# Nanobody replacements against an SCP2 domain-containing protein

Target, an SCP2 domain-containing protein from Chloroflexota: MDELNVQTLMTLLPQVFLPEQARGIAAVINFDLAGDGGGEWTVTIRNQSCTAVAGKSVSPDLSLAAKAHDILEIFSGRLDPTRALLFGKLRMTGDMRLAMRLAELFDTHDPRLRQWKK

Starting nanobody: QVQLQESGGGLVQTGGSLRLSCKASGRYSDILLMAWSRQAPGKQREFVASIFLRSPSTYYSGSVKGRFTVSRDNAKETVYLQMNDLKPEDSAVYYCAALAIELSSGKLGLKAYWGRGTQVTVSS

A model of the two together, with the target as the first chain:
């Protein structure tokens, strides 16, 4: 089985994005991913669409920090975001209403996100 | 800030029951959810159950689902873990946790708070 990585995840985010769940959402989200295979990314949600590009925005609505491995576990559905927050594997700052809705915006059951083992 | 105190641990025989309590003090209205975890000697701390304080949502690990029930009493600022049909592998220190909204460096974030734990020992 091929391994999912952060680069592939960011390419897939627009494709697993759930537009109907994003009604009324406009958001700039920074990802700060530590460790092997990490990096800085900006995910933008606007007009019920999603883009992901390398680099951080200077003025995000929400900032997420995690190890690259842990964010991959979250998006593959192997790590619940609430458990990740409790155990310090995910940190969030900014718009907490947006943070609470973020998990609804992406289909973590999509087969393309499930192609790898931990 | 947020302080958590577990109680109700003890020694019980296989097949028995215990009820744990976790009293939260300080900023209860900022707490989104509370949770239980456990740690047996030589093992990593593992998730047991969680409950949202202002919705009906509850979550359980597979190892305890059907045997354990998490509940809350917001008026007493307390959550409970009812543990039924206890097994020796349930022996651990049980920790209460809370995930709360926190202002840090002028920005809102989420912060986890942990209690000191209560020992549960299940004998054969």
């Amino acid at each position: 089985m091929d391994e999912l990585n952060v680069q592939t995840l960011m390419t897939l985010l627009p494709q697993v994005f759930l537009p109907e769940q994003a009604r009324g959402i406009a958001a700039v989200i920074n990802f700060d991913l530590a460790g092997d295979g990490g990096g800085e990314w900006t995910v933008t949600i606007r007009n019920q669409s999603c883009t992901a590009v390398a680099g951080k925005s200077v003025s995000p609505d929400l900032s997420l920090a995690a190890k690259a491995h842990d964010i991959l576990e979250i998006f593959s559905g192997r790590l619940d975001p609430t458990r990740a927050l409790l155990f310090g594997k995910l940190r969030m700052t900014g718009d907490m209403r947006l943070a609470m809705r973020l998990a609804e915006l992406f289909d973590t059951h999509d087969p393309r996100l499930r192609q790898w083992k931990k | 800030q947020v302080q958590l105190q577990e109680s109700g641990g003890g020694l019980v025989q296989t097949g028995g029951s215990l009820r744990l309590s976790c009293k939260a003090s300080g900023r209860y209205s900022d707490i989104l959810l509370m949770a239980w975890s456990r740690q047996a000697p030589g093992k990593q701390r593992e998730f047991v159950a969680s409950i949202f304080l202002r919705s009906p949502s509850t979550y359980y690990s597979g190892s305890v689902k059907g045997r354990f029930t998490v509940s809350r009493d917001n008026a007493k600022e307390t959550v409970y873990l009812q543990m039924n049909d206890l097994k020796p592998e349930d022996s651990a220190v049980y920790y209460c946790a809370a995930l709360a909204i926190e202002l840090s460096s002028g920005k809102l974030g989420l912060k986890a708070y942990w209690g000191r734990g209560t020992q549960v020992t299940v004998s054969s």

The target site combines helical residues (Thr82, Arg83, Leu85, Leu86, Phe87, Met96, Met100), a strand (Arg91 to Thr93) and loop residue Gly94. The starting binder meets it with CDR3, CDR1 and framework residues. Numbering is sequential along each chain, and target residues are always marked as such.

All structures and binding effects here are computed, not measured. Each trial makes replacements in the parent, the best binder so far, which carries forward unless a variant beats it.

## Trial 1

Q: Up, down or flat: how does Lys107Gly/Leu108Asn affect predicted binding?

A: Flat. In CDR3, Leu108 rests on target Met96 and shares a backbone hydrogen bond with target Gly94. Asn108 only grazes that region, as does Gly107, where lysine had no stable contact. Binder Phe47 and Leu110 also lose some packing, so the contacts do not explain the tie.

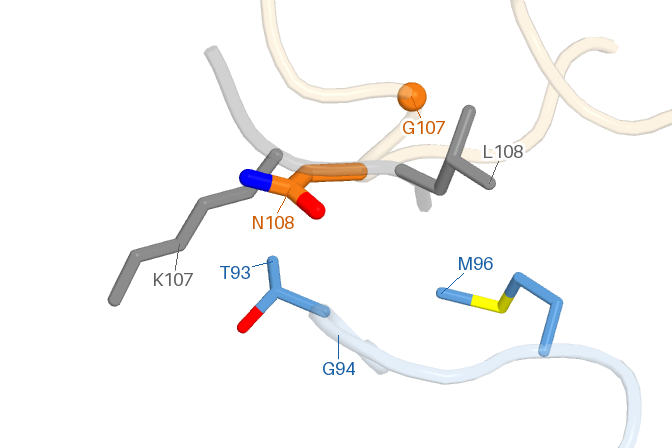
Lys107Gly/Leu108Asn beside target Thr93, Gly94 and Met96, with old side chains gray, new ones orange and target residues blue. These views use one predicted model apiece and draw its polar contacts as dashes; a bond that most other predictions lack is treated as absent in the text.

## Trial 2

Q: Better, worse or tie: which describes the prediction for Gly109Asp?

A: Worse. Gly109 in CDR3 skims target Met92, Thr93 and Met96, and the variant cannot be placed reliably. A charge may be costly so near two methionines.

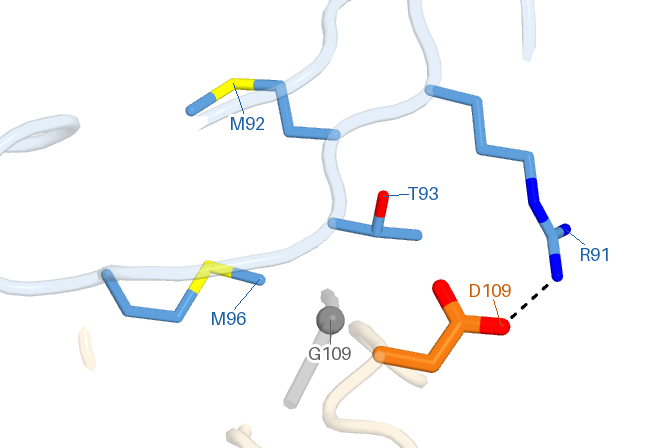
Gly109Asp beside target Arg91, Met92, Thr93 and Met96.

## Trial 3

Q: What happens to binding with Ala35Tyr/Ala112Phe?

A: It is predicted to fall sharply. Ala112 in CDR3 sits against target Leu86, which Ala35 in CDR1 just brushes. No dependable arrangement emerges for the variant. One or both rings may need more room than the alanines leave.

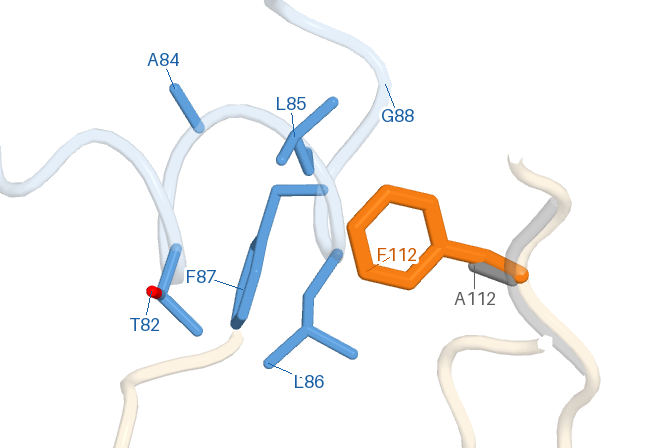
Ala112Phe laid onto the parent's pose, near target Leu85, Leu86 and Phe87.

## Trial 4

Q: After Leu99Ile/Ile101Val, does predicted binding go down?

A: Yes, it goes down. In CDR3, Leu99 meets target Leu85 and Ile101 meets target Met96. Both replacements remain hydrophobic, yet the variant's placement is uncertain, suggesting that branching or reach matters at one or both positions.

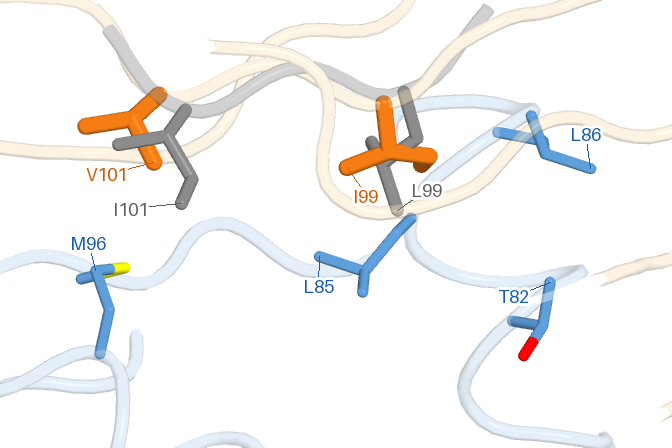
Leu99Ile/Ile101Val beside target Leu85, Leu86 and Met96.

## Trial 5

Q: Does Leu99Tyr/Ala112Trp leave modelled binding up, down or flat?

A: Down. Tyr99 keeps leucine's contact with target Leu85, while Trp112 reaches target Leu85 as well as Leu86. The binder shifts, gaining contacts with target Pro81, Thr82 and Arg97 but losing other packing and the backbone bond to target Gly94. The larger rings may push it out of position.

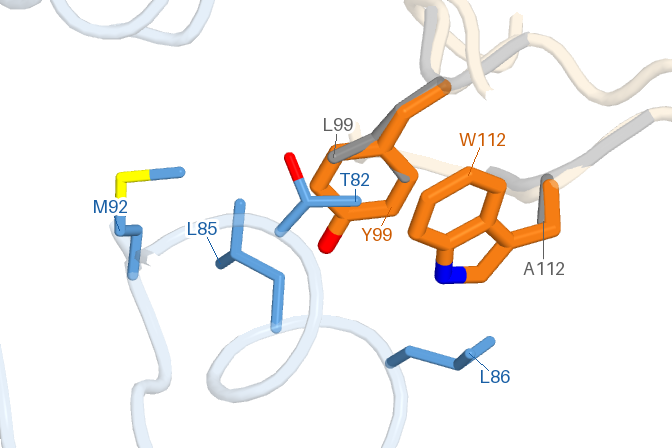
Leu99Tyr/Ala112Trp near target Leu85 and Leu86, with the parent laid onto the new pose.

## Trial 6

Q: Is Leu108Phe/Ala112Ser predicted to be better, worse or a tie?

A: A tie. Phe108 keeps the backbone bond to target Gly94 but gives up packing against target Met96. Ser112 stays against target Leu86 and adds a hydrogen bond to its backbone. Serine is probably small enough to stand in for alanine.

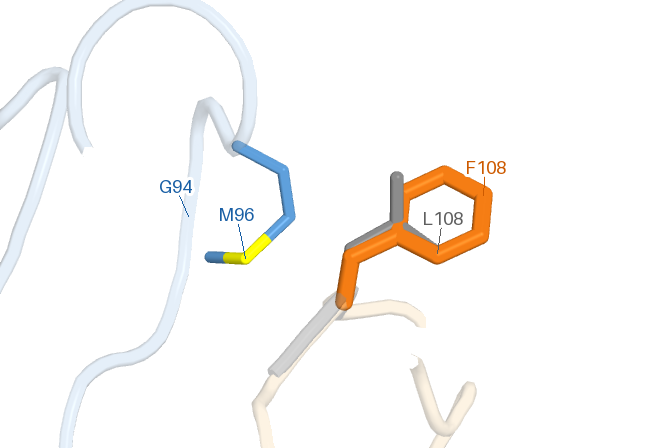
Leu108Phe beside target Gly94 and Met96.

## Trial 7

Q: What does Ser104Glu/Gly109Val do to binding?

A: It is expected to rise, and this variant becomes the parent. In CDR3, Ser104 had no lasting contact, whereas Glu104 forms a salt bridge with target Arg91. Val109 lies against target Arg91 and Thr93, on a strand that glycine only skimmed.

Elsewhere, binder Trp114 gains packing and a hydrogen bond with target Leu86, and binder Phe52 reaches target Met100, while binder Leu33 and Phe47 lose some packing. Charge pairing and valine's preference for extended backbones could both help, but neither replacement is tested alone.

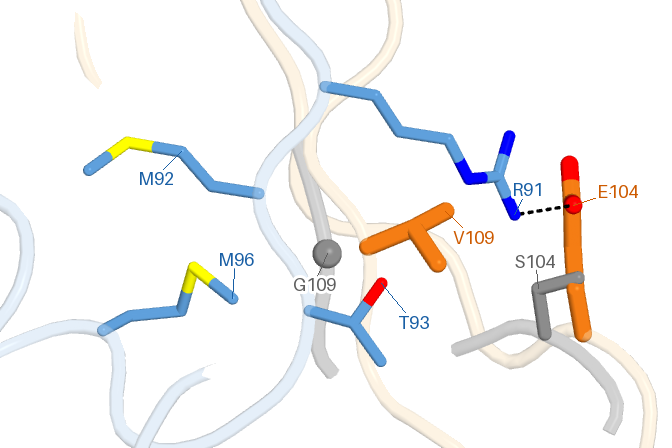
Ser104Glu/Gly109Val beside target Arg91, Met92, Thr93 and Met96.

## Trial 8

Q: Does predicted binding drop after Glu104Tyr/Lys107Asn?

A: Yes, steeply. In the parent, Glu104 pairs with target Arg91 and Lys107 leans on target Thr93. The variant has no trustworthy placement. Losing the negative charge is a plausible cause, though the shorter Asn107 may contribute.

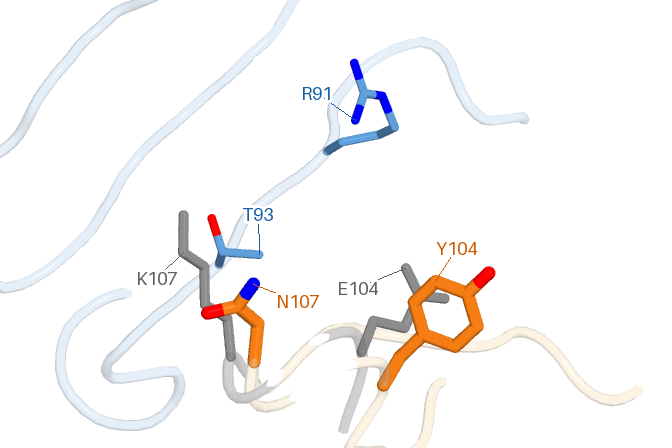
Glu104Tyr/Lys107Asn beside target Arg91 and Thr93.

## Trial 9

Q: Up, down or flat: where does Val109Leu/Ala112Gly take computed binding?

A: Far down. Val109 contacts target Arg91 and Thr93, and Ala112 contacts target Leu86, but the variant's contacts cannot be assigned. Leucine may fit the strand poorly, or glycine may remove useful packing and loosen the loop.

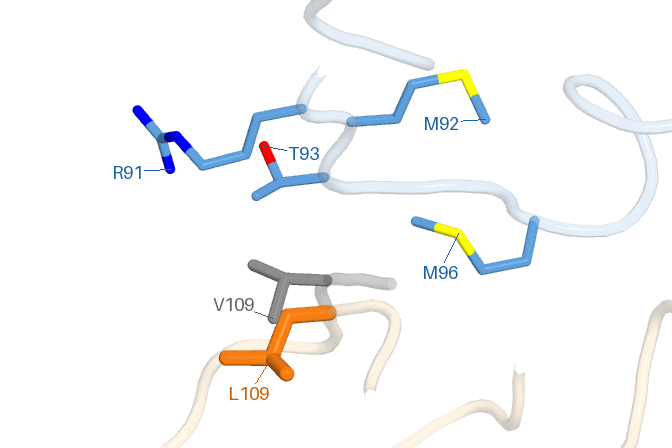
Val109Leu beside target Arg91, Met92, Thr93 and Met96.

## Trial 10

Q: Which prediction fits Leu99Tyr: better, worse or tie?

A: Worse, by a wide margin. Leu99 sits against target Leu85, and with tyrosine no convincing complex is modelled. This lone replacement shows that binder position 99 is sensitive, probably because a large ring with a polar tip fits this hydrophobic spot poorly.

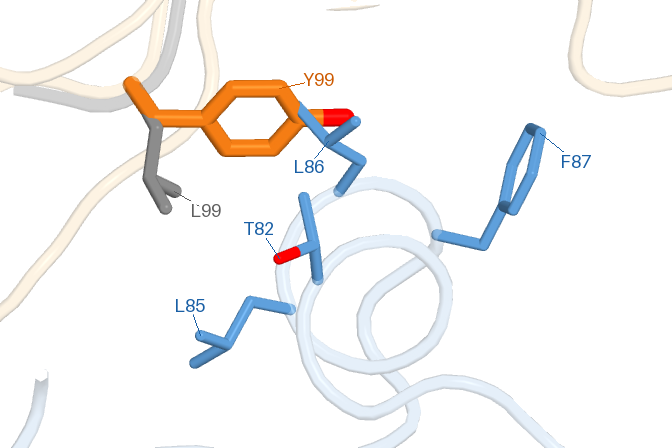
Leu99Tyr laid onto the parent's pose, near target Thr82, Leu85, Leu86 and Phe87.

## Trial 11

Q: What happens to binding with Leu99Val/Ile101Leu?

A: It is predicted to weaken greatly. The parent's Leu99 and Ile101 cover target Leu85 and Met96, respectively, while the variant's position is unresolved. As in trial 4, hydrophobicity seems insufficient without a matching shape.

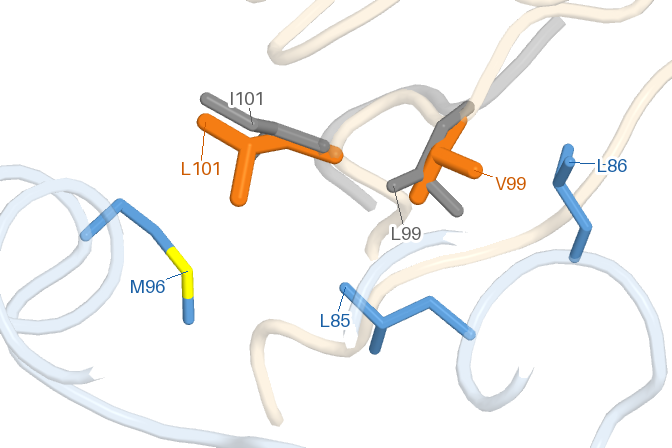
Leu99Val/Ile101Leu beside target Leu85, Leu86 and Met96.

## Trial 12

Q: After Leu108Asn, does modelled binding go down?

A: No, it goes up, making this the parent. Like leucine, Asn108 touches target Met96 and holds the backbone bond to target Gly94, so the contacts leave the gain unexplained. The same replacement tied in trial 1, but alongside Lys107Gly and in a different parent.

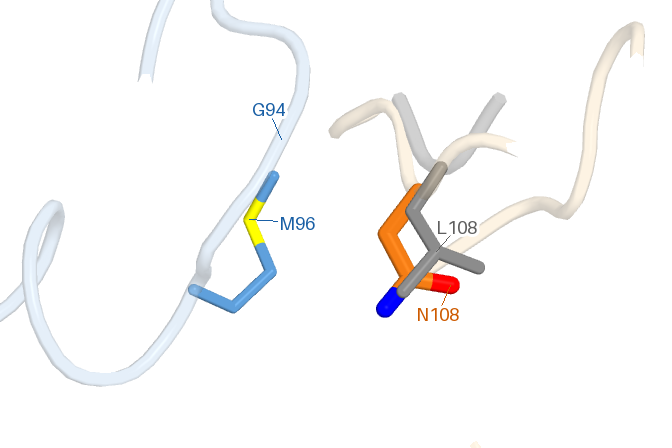
Leu108Asn beside target Gly94 and Met96.

## Trial 13

Q: Is predicted binding up, down or flat with Asp30Ser/Lys111Glu?

A: Up, and both replacements carry forward. In CDR3, Lys111 had no stable partner, whereas Glu111 forms a salt bridge with target Arg91. Neither Asp30 nor Ser30 in CDR1 holds a target contact. Reversing the charge near arginine is an appealing explanation, but it is not isolated.

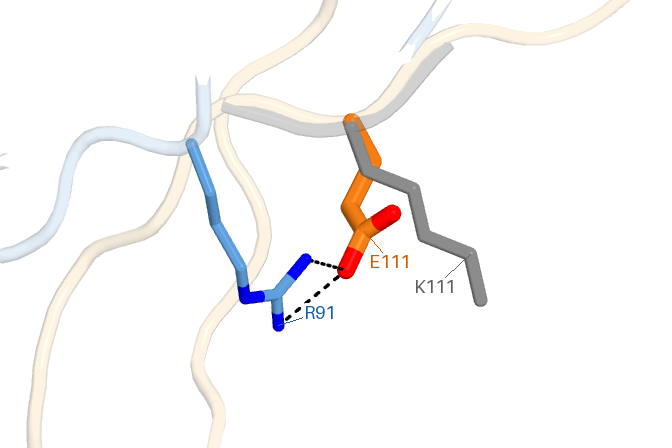
Lys111Glu beside target Arg91.

## Trial 14

Q: Better, worse or tie: how is Leu53Ile/Leu110Ala expected to fare?

A: Worse. Leu110 in CDR3 nestles among target Leu85, Met92 and Met96. Ala110 retains only the backbone bond to target Met92. The binder also loses Glu111's salt bridge and Leu32's contact with target Met100. Position 53 in CDR2 has no persistent contact either way, so the missing Leu110 side chain is the likelier cause.

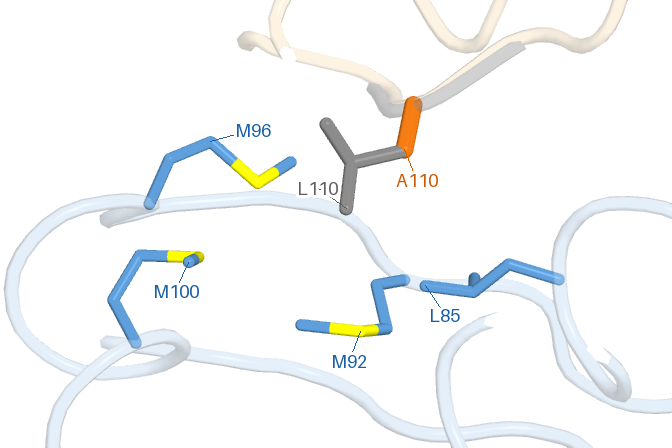
Leu110Ala beside target Leu85, Met92, Met96 and Met100.

## Trial 15

Q: What does Phe52Trp/Lys107Glu do to binding?

A: It is predicted to stay put. Trp52 in CDR2 reaches target Met100, which Phe52 does not consistently do in this parent. Glu107 only brushes target Thr93, where lysine packed, and binder Val109 leaves target Arg91. The gain and losses may cancel.

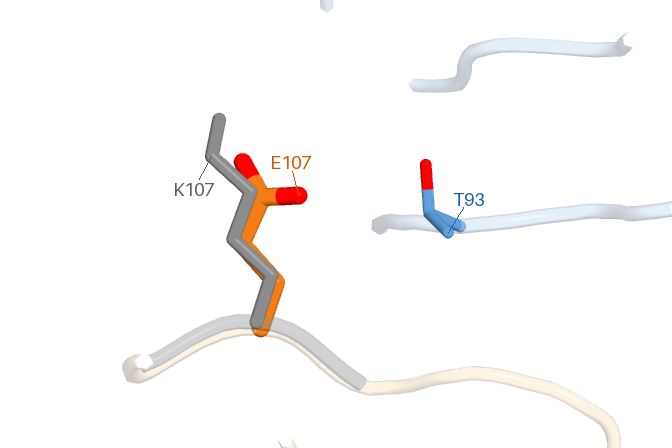
Lys107Glu beside target Thr93.

## Trial 16

Q: Does computed binding fall after Leu99Tyr/Leu110Gln?

A: Yes, a long way. Tyr99 touches target Leu86 as well as Leu85. Gln110 still packs and hydrogen-bonds with target Met92 but lacks leucine's contacts with target Leu85 and Met96.

The binder moves, bringing its Ser50 and Phe52 onto target Thr82. It loses Glu104's salt bridge, Lys107's packing and Asn108's backbone bond. Leu99Tyr was already damaging alone, so glutamine's share is unclear.

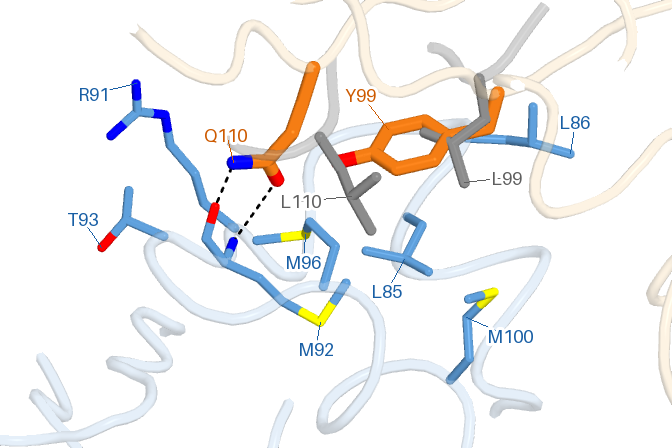
Leu99Tyr/Leu110Gln beside target Leu85, Leu86, Met92 and Met96.

## Trial 17

Q: Up, down or flat: how does Lys107Leu/Glu111Val affect predicted binding?

A: Flat. Leu107 rests on target Thr93 as lysine did, while Val111 gives up the salt bridge to target Arg91. That bridge appears dispensable unless leucine compensates, which tempers the explanation for trial 13.

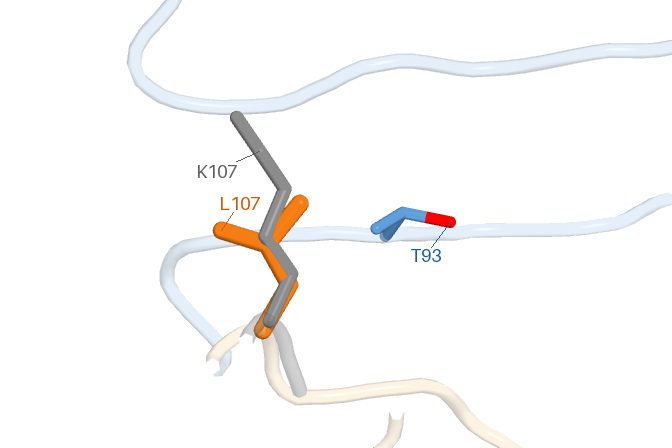
Lys107Leu beside target Thr93.

## What the predictions favor

The best design comes from trial 13 and carries Asp30Ser/Ser104Glu/Leu108Asn/Gly109Val/Lys111Glu. It is predicted to bind far better than the start, with a confidently modelled interface.

Final nanobody: QVQLQESGGGLVQTGGSLRLSCKASGRYSSILLMAWSRQAPGKQREFVASIFLRSPSTYYSGSVKGRFTVSRDNAKETVYLQMNDLKPEDSAVYYCAALAIELESGKNVLEAYWGRGTQVTVSS

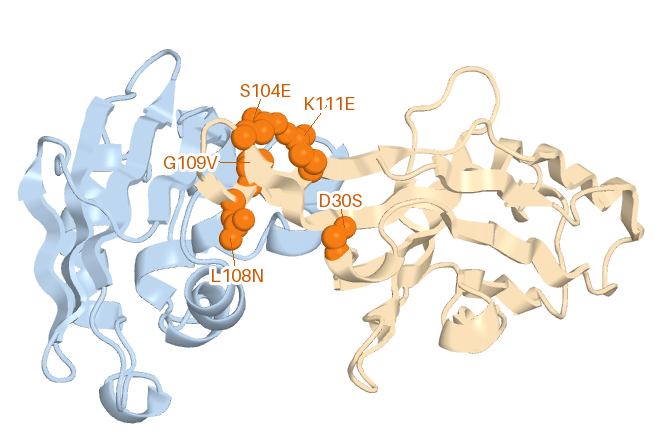
The final complex, with the target pale blue, the binder pale orange and side chains that differ from the start as orange spheres.

The predictions favor a closely fitted aliphatic core in CDR3: Leu99 on target Leu85, Ile101 on target Met96, and Leu110 among target Leu85, Met92 and Met96. Binder position 112 suits alanine or serine against target Leu86. Around this core, binder Leu32, Leu33, Arg45, Phe47 and Trp114 cover the target's helical residues.

Along the target's strand and loop, they favor backbone hydrogen bonds from binder Leu110 and Asn108, with a compact Val109 and an acidic Glu104 facing target Arg91. Binder positions 107 and 111 appear more tolerant.

They argue against tyrosine at binder position 99. From combined replacements, they also discourage reshaping Leu99 and Ile101, making position 110 small or polar, and putting rings or glycine at 112. At binder position 109, they disfavor aspartate despite the nearby target arginine.